# Mutations in a minibinder against a Paenibacillus DUF6933 protein

A tryptophan, set in a helix among aliphatic and acidic side chains, was the most distinctive residue of the site addressed on this DUF6933 domain-containing protein from Paenibacillus. The starting design was a helical minibinder of 68 residues. All structures and binding outcomes described here came from computational prediction rather than measurement.

Target sequence: MLVIRSTKNLLRDMKIDKTITTIDIADPFFSWHANLVFVNKRKHIVLINDLSRLSLTLAGIRSTQYKNLENIFKEQLKNYLISENINNSTINEYLNECNEAVYTTTNNRSVLGTLNDIVLIMQEVGKEFDNYYDLNRWNNDRVYKSIDLNNQREYLRPIDLFNKELEKRYIGLFDS

Starting binder sequence: QKSELKERFKRQLRILLKRIKALKKEIKKKGDDSDDKGRLKKLKKLVFRMGPRFLDRKEVDRILDEEE

The predicted pose of the binder on its target:
């Protein structure tokens, strides 16, 4: 199950703000915080993975595409991860477990803080990037202060954290 | 490995510092604009959040002051 923890602005624009239920407990690897952002008068949806802080920006989203947003997210996430040379079979296993998107409210101020930093970067220096792959790579290549993942303090990039979890869950299913 | 990650951080910080420098110049040319000052403050805070483990706070402050 894929959980999309959406800001009030995003829920209202999707016209689901009055019909959603809260989800308090979810696997953080399959839970993403999302916000609606306007860049050059175009809607963008920025998503941050709750476990790894991996970010993905869906650019130029029209309101008519909201019914297909789950598929747009999965396809762009797959293409981005392939461009990072991540093992394709682990990507496919992740996406197979994302078999239904559920939209709910936000519940993590630290993840929202990271999301707000990504938005600031996009608004202030987004012109330095030729495409959204380069923007995602820049955001996911930055080093975090410290993240306790296996009771060890390490300085890891969001892309490293995401890939480590893919390998932890799915390597060995296909390496025989 | 740690030195490679530190150099990567420094390259990322240079993009933000370049933007900070440009915004400071825009403020001087256009006179006081509270929106531009607010953006500058946000960008400076972002720099502090990105680099604390590879650069201590005094080093980040010195880099920001040198861009003036």
């Amino acid at each position: 199950m894929l959980v999309i923890r959406s800001t009030k602005n995003l829920l209202r624009d999707m016209k689901i703000d009055k019909t959603i239920t809260t989800i308090d407990i979810a696997d953080p690897f399959f839970s993403w915080h999302a916000n609606l952002v306007f860049v050059n008068k175009r809607k963008h949806i920025v998503l941050i993975n709750d476990l790894s802080r991996l970010s993905l920006t869906l650019a130029g989203i029209r309101s008519t595409q909201y019914k297909n947003l789950e598929n747009i997210f999965k396809e762009q996430l797959k293409n981005y991860l392939i461009s990072e040379n991540i093992n394709n079979s682990t990507i496919n296993e992740y996406l197979n477990e994302c078999n239904e998107a559920v939209y709910t409210t936000t519940n993590n101020r630290s993840v929202l803080g990271t999301l707000n930093d990504i938005v600031l970067i996009m608004q202030e220096v987004g012109k330095e990037f030729d495409n959204y792959y380069d923007l995602n790579r820049w955001n996911n290549d930055r080093v975090y202060k410290s993240i306790d993942l296996n009771n060890q303090r390490e300085y890891l990039r969001p892309i490293d954290l995401f890939n480590k979890e893919l390998e932890k869950r799915y390597i060995g299913l296909f390496d025989s | 490995q740690k030195s490679e990650l530190k150099e990567r951080f420094k390259r990322q910080l240079r993009i933000l510092l370049k933007r900070i420098k440009a915004l400071k110049k825009e403020i001087k040319k256009k006179g006081d604009d509270s929106d531009d000052k607010g953006r500058l403050k946000k960008l400076k805070k972002l720099v502090f959040r990105m680099g604390p483990r590879f650069l201590d706070r005094k080093e980040v402050d010195r880099i920001l002051d040198e861009e003036e």

Residues numbered above 100 belong to the target, and all others to the binder. The binder's first helix lay against the target's Trp138, Val125 and Glu128, and its second against Asp117, Leu120, Ile121 and Glu124. A following loop reached Val143 and Tyr155. Each trial was built on and compared with the current lead, initially the starting design.

## Trial 1: Arg8Lys, Gln12Tyr, Met50Asn and Phe54Tyr

In the first helix, Arg8 formed a salt bridge with Asp141, while Gln12 touched Trp138 and Arg142 and hydrogen-bonded to the Trp138 backbone. Met50, in the second helix, grazed Trp138 and Arg142, and the loop residue Phe54 lay against Val143 and Tyr155. Predicted affinity decreased relative to the current lead, and the variant was dropped.

The binder adopted a different pose. Lys8 paired with Asp130 and Asp134, and Tyr12 met Glu128, Phe129 and Trp138 while bonding to the Asp130 backbone. Asn50 bonded to the Val143 backbone, and Tyr54 to Asp141. These new polar contacts apparently did not compensate for the original arrangement, although no single mutation could be blamed.

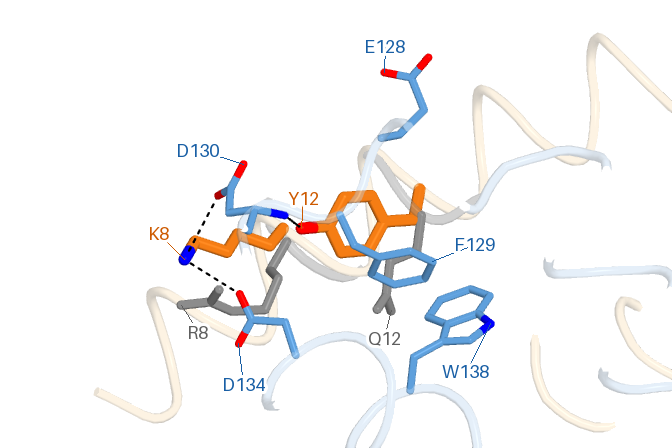
Gln12Tyr and Arg8Lys near target Glu128, Phe129, Asp130, Asp134 and Trp138, with the old binder laid onto the new pose (old side chains gray, new ones orange, target residues blue). These views use one predicted model apiece and draw its polar contacts as dashes; the text follows the consensus of the predictions, so the two can differ.

## Trial 2: Leu43Ala

Leu43, in the second helix, rested against the target's Leu120 and Glu124. Relative to the current lead, the mutation made the predicted interaction much weaker and was rejected. The variant could not be placed reliably on the target. Alanine was probably too short to cover Leu120 and the aliphatic stem of Glu124, removing a hydrophobic anchor.

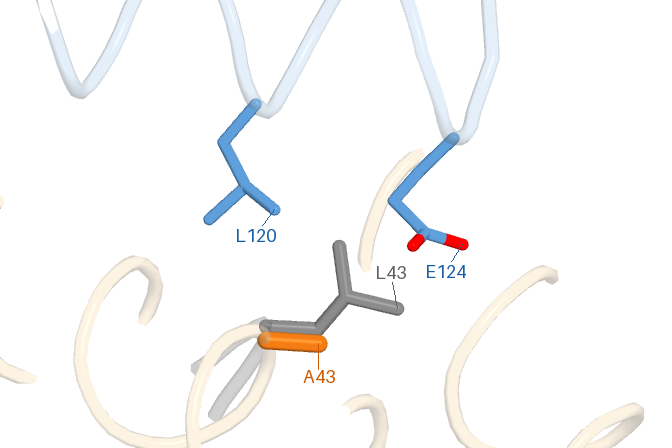
Leu43Ala beside target Leu120 and Glu124.

## Trial 3: Leu5Ala, Phe9Gln and Ile15Leu

Along the first helix, Leu5 touched Val143, Phe9 had no consistent target contact, and Ile15 met Val125 and Glu128. The mutations strengthened predicted binding, and this variant became the current lead.

Leu15 kept the isoleucine's contacts and also reached Phe129 and Trp138. Ala5 lay against Tyr155, and Gln9 stayed off the target. Arg8 lost its salt bridge with Asp141 and came against Arg157. Leucine, branching farther from the backbone, may have fitted the aromatic patch better, but its contribution was not isolated.

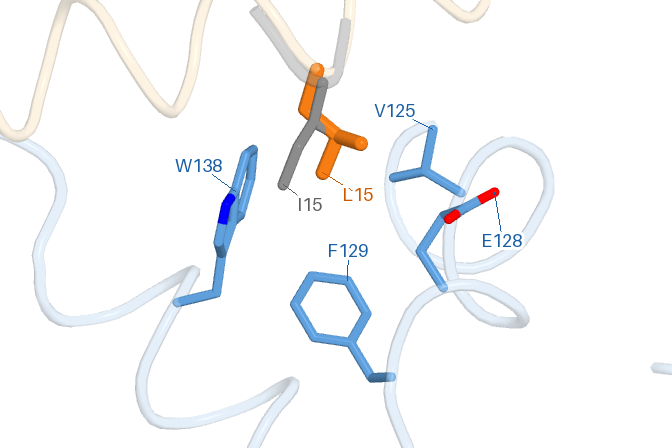
Ile15Leu among target Val125, Glu128, Phe129 and Trp138.

## Trial 4: Lys2Phe

Lys2, at the start of the first helix, leaned on the target's Tyr155. Predicted binding persisted essentially unchanged, and the current lead was kept. Phe2 touched the same tyrosine, suggesting that an aromatic ring offered little here beyond what lysine's hydrocarbon chain supplied.

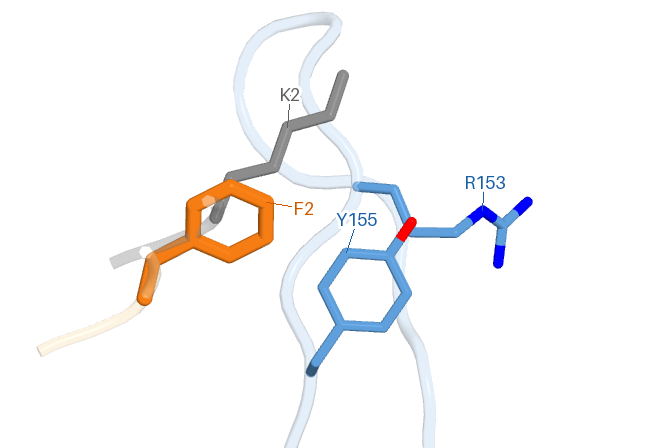
Lys2Phe near target Arg153 and Tyr155.

## Trial 5: Leu43Ala

Leu43 still contacted Leu120 and Glu124 in the current lead. Placed in this background, the mutation shifted predicted binding very unfavorably and was discarded. Again no dependable pose emerged, so the altered first helix apparently could not make up for the missing leucine.

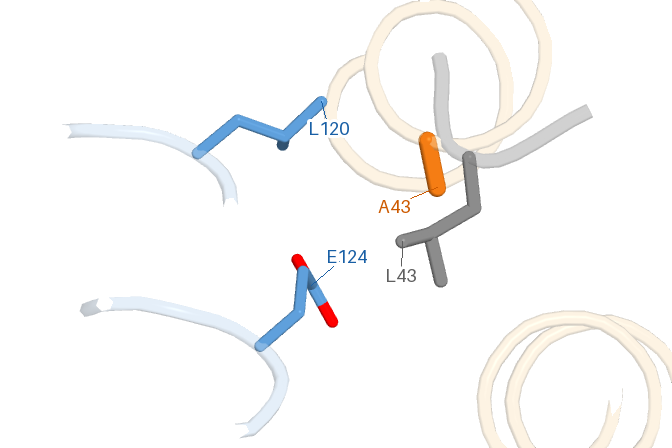
Leu43Ala with target Leu120 and Glu124.

## Trial 6: Glu26Ala

Glu26, late in the first helix, had no lasting contact with the target. The variant's predicted affinity roughly matched that of the current lead, which was retained. Ala26 also stayed clear of the target, which probably explained why the charge was dispensable.

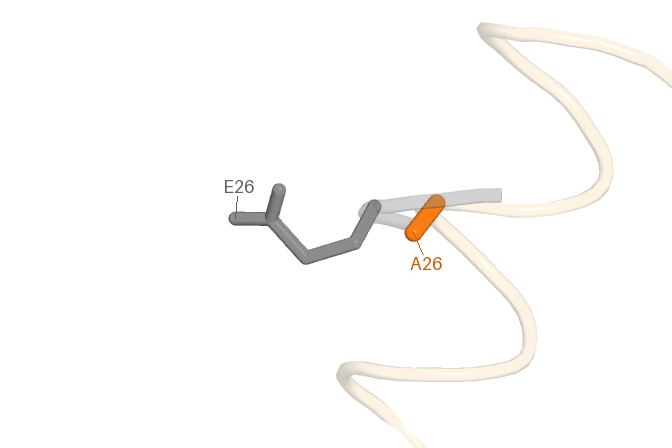
Glu26Ala, with no target residue close enough to be drawn.

## Trial 7: Ala5Gly, Gln12Asn, Lys29Glu and Lys41Arg

Ala5 touched Tyr155, and Gln12 contacted Arg142 and Trp138, bonding to the latter's backbone. Lys29 and Lys41, in the first and second helices, lacked regular target contacts. Relative to the current lead, the mutations made the modelled interaction weaker and were not kept.

Gly5 only brushed Arg157. Asn12 still touched and hydrogen-bonded to Trp138, but lost the backbone bond and the Arg142 contact. Glu29 and Arg41 remained off the interface. Elsewhere, Leu15 left Val125, and Arg8 regained its Asp141 salt bridge. The shorter amide and the flexible glycine may each have unsettled the first helix.

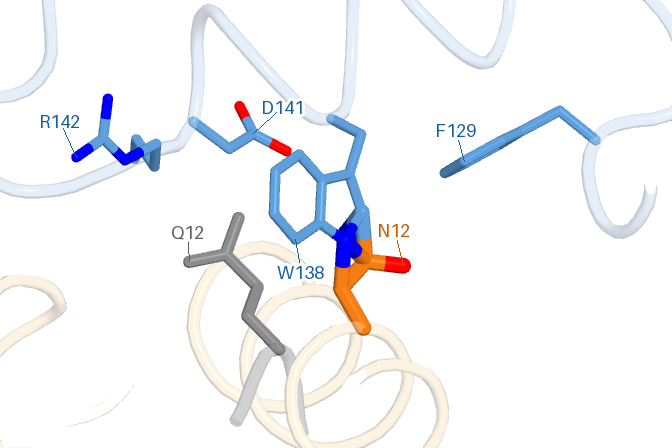
Gln12Asn near target Phe129, Trp138, Asp141 and Arg142.

## Trial 8: Arg8Lys, Leu15Val and Phe54Ile

Arg8 lay against Asp141 and the like-charged Arg157, Leu15 spanned Val125, Glu128, Phe129 and Trp138, and Phe54 covered Val143 and Tyr155. The mutations left predicted binding about the same, and the current lead stood.

Lys8 formed a salt bridge with Asp141, Ile54 kept the phenylalanine's partners, and Val15 reached only Val125 and Glu128. Either the salt bridge offset the lost aromatic contacts, or those contacts mattered less than trial 3 had suggested.

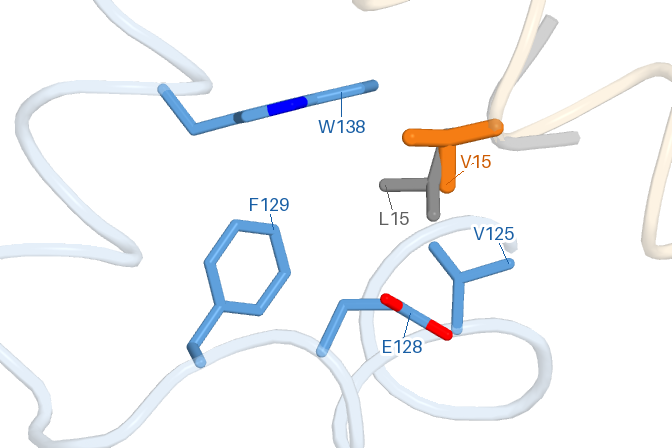
Leu15Val near target Val125, Glu128, Phe129 and Trp138.

## Trial 9: Ala22Ser

Ala22, in the first helix, made no sustained target contact. Computed binding remained about level with the current lead, and the mutation was not adopted. Ser22 likewise found no partner, so its hydroxyl presumably had nothing to add.

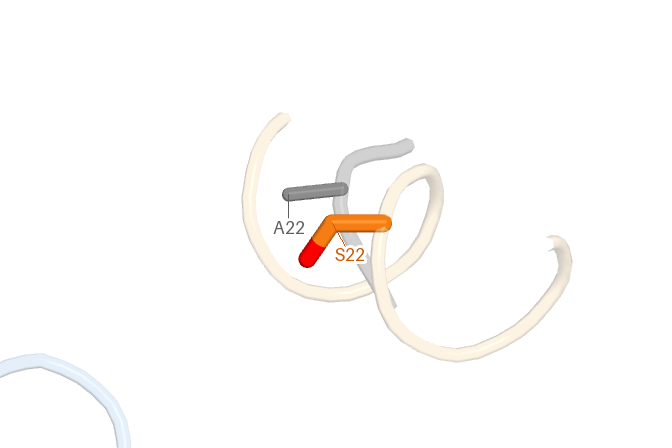
Ala22Ser, with no target residue near enough to be shown.

## Trial 10: Ala5Gln, Leu46Phe and Arg53Tyr

Ala5 met Tyr155, Leu46 in the second helix sat against Asp117, Leu120 and Ile121, and the loop residue Arg53 hydrogen-bonded to the Val143 backbone. Placed in the current lead, the mutations moved predicted binding sharply in the unfavorable direction and were rejected.

The pose shifted. Phe46 kept Asp117 and Ile121 but exchanged Leu120 for Trp138 and Arg142, while Gln5 met Arg157 and Tyr53 met Tyr155. Gln12 lost its bond to the Trp138 backbone. The bulky ring at position 46 may have displaced the binder, though the other mutations could also have contributed.

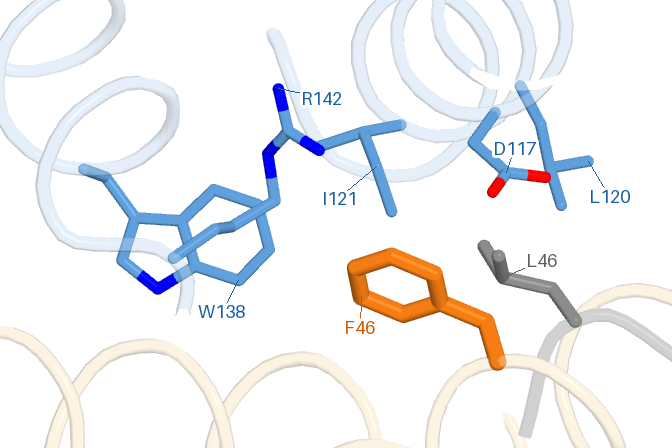
Leu46Phe among target Asp117, Leu120, Ile121, Trp138 and Arg142.

## Trial 11: Leu16Ile, Lys44Glu, Lys45Gly and Asp61Gln

Leu16, in the first helix, touched Val125 and Trp138. Lys44 and Lys45 in the second helix and Asp61 in the third had no persistent target contacts. The variant's predicted affinity increased relative to the current lead, which it replaced.

Ile16 retained only Trp138, and the other new residues stayed away from the target. The contacts therefore did not explain the gain, and no individual mutation could be credited.

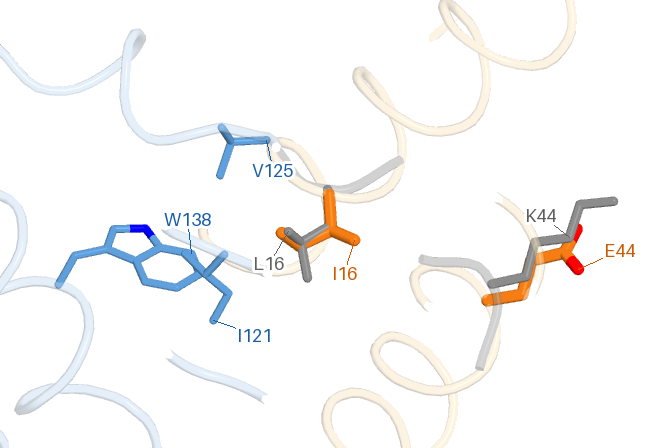
Leu16Ile and Lys44Glu, with target Ile121, Val125 and Trp138.

## Trial 12: Arg8Asn, Lys18Arg, Leu43Lys and Met50Lys

Arg8 contacted Asp141 and Arg157, and Lys18 in the first helix skimmed Glu128. Leu43 lay on Leu120 and Glu124, and Met50 on Trp138. Relative to the current lead, the mutations made the predicted interaction far weaker and were abandoned.

No trustworthy pose was obtained. Given the Leu43Ala results, losing that leucine was a plausible cause, although a charge beside Trp138 or a shorter side chain at position 8 might also have been costly.

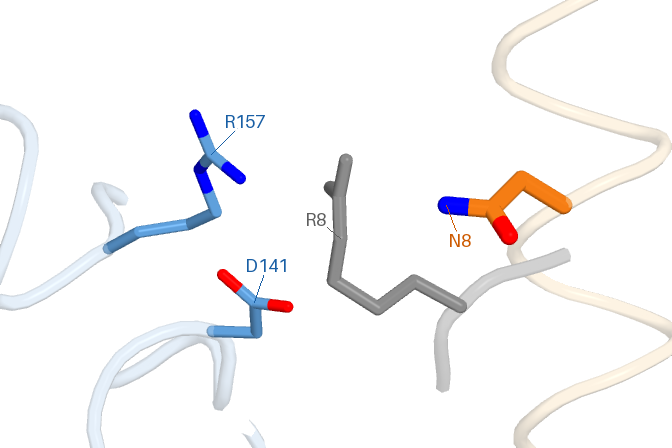
Arg8Asn near target Asp141 and Arg157, with the variant laid onto the earlier design's pose.

## Trial 13: Arg53Pro

In the current lead, the loop residue Arg53 made only glancing contact with Val143, Tyr144 and Lys145. The mutation strengthened predicted binding and was carried forward.

Pro53 settled against Val143 and Tyr155, while Phe54 gave up Val143. Arg49 drew against Asp117 and gained a backbone hydrogen bond with Arg142. Proline probably offered a compact nonpolar surface while restraining the loop, and removing a positive charge near Lys145 may have helped.

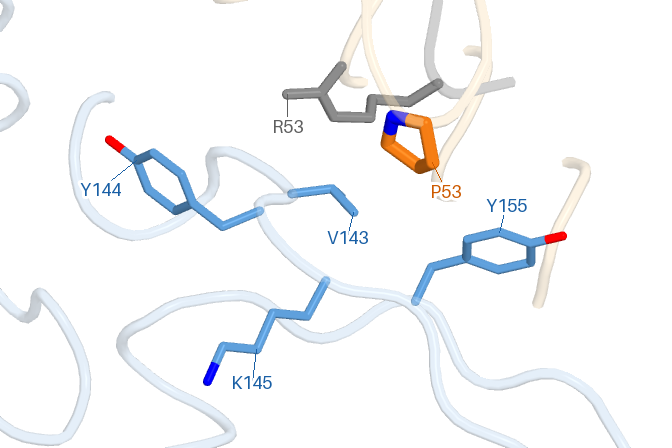
Arg53Pro near target Val143, Tyr144, Lys145 and Tyr155.

## Trial 14: Gln1Asn

Gln1, at the binder's amino terminus, lightly touched Tyr155. Predicted binding held roughly steady, so the current lead remained. Asn1 made the same marginal contact, consistent with a terminus that contributed little.

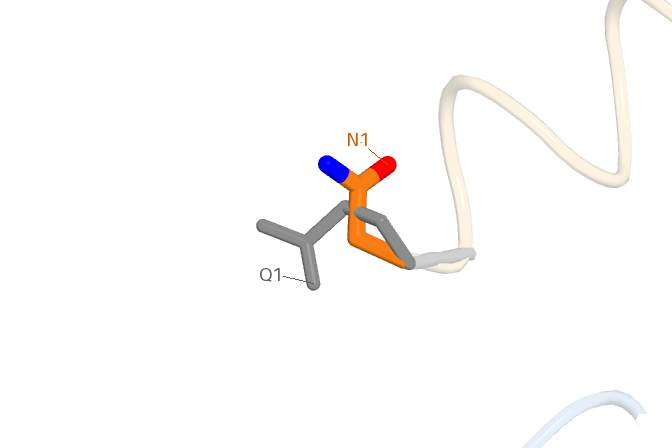
Gln1Asn, with no target residue within drawing range.

## Trial 15: Gln1Val, Gln12Leu, Lys18Tyr and Pro53Ile

Gln1 and Lys18 grazed Tyr155 and Glu128, respectively. Gln12 touched Trp138 and Arg142 and bonded to the Trp138 backbone, while Pro53 lay against Val143 and Tyr155. Introduced into the current lead, the mutations caused a large unfavorable shift in predicted binding and were not retained.

The binder moved, and Lys2 and Ala5 left Tyr155. Leu12 touched Ile121 and Trp138, but its side chain could not hydrogen-bond. Ile53 kept the proline's partners, Val1 made only faint contacts, and Tyr18 had no steady ones. Loss of the Gln12 bond or of proline's rigidity may have been responsible.

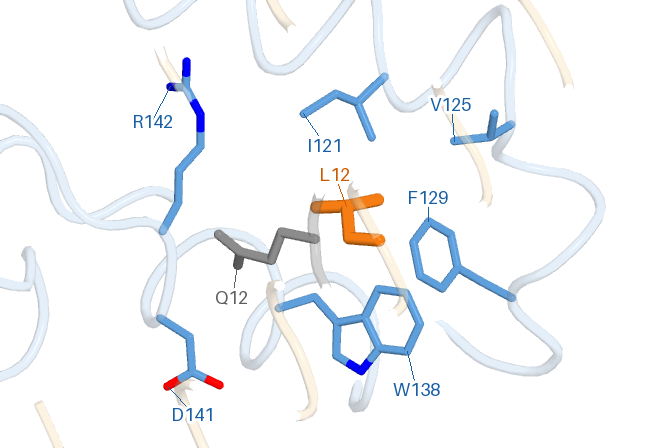
Gln12Leu among target Ile121, Val125, Phe129, Trp138, Asp141 and Arg142.

## Final design

The best design overall came from trial 13 and carried Leu5Ala, Phe9Gln, Ile15Leu, Leu16Ile, Lys44Glu, Lys45Gly, Arg53Pro and Asp61Gln. It was predicted to bind far better than the starting design, with a confidently modelled interface.

Final binder sequence: QKSEAKERQKRQLRLILKRIKALKKEIKKKGDDSDDKGRLKKLEGLVFRMGPPFLDRKEVQRILDEEE

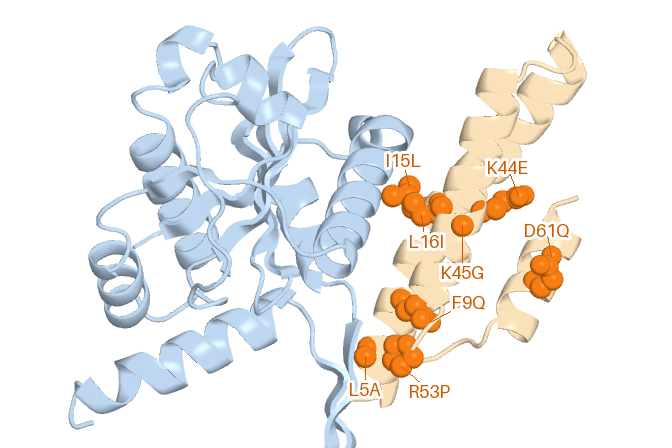
The final complex, with the target pale blue, the binder pale orange and side chains differing from the start shown as orange spheres.

## What the predictions favored

The clearest predicted preference was for leucine at binder position 43, against the target's Leu120 and Glu124. Leu46 extended this hydrophobic contact to Ile121. Around it, Arg19 and Arg39 paired with Glu124, and Arg49 with Asp117, although these salt bridges were never tested by mutation.

Near Trp138, the predictions favored glutamine at position 12, able to reach the target backbone, with aliphatic residues at positions 15 and 16. Every Gln12 replacement accompanied weaker predicted binding, but always alongside other mutations. Against Val143 and Tyr155, they favored proline at position 53, with a hydrophobic neighbor at 54 and alanine nearby at 5. Arginine or lysine suited position 8 beside Asp141, while positions 1, 2, 22 and 26 tolerated the changes tried.

The predictions argued most strongly against shortening Leu43. With less certainty, they also disfavored charges at positions 43 and 50, an aromatic ring at 46, and loss of the hydrogen bond between Gln12 and the Trp138 backbone.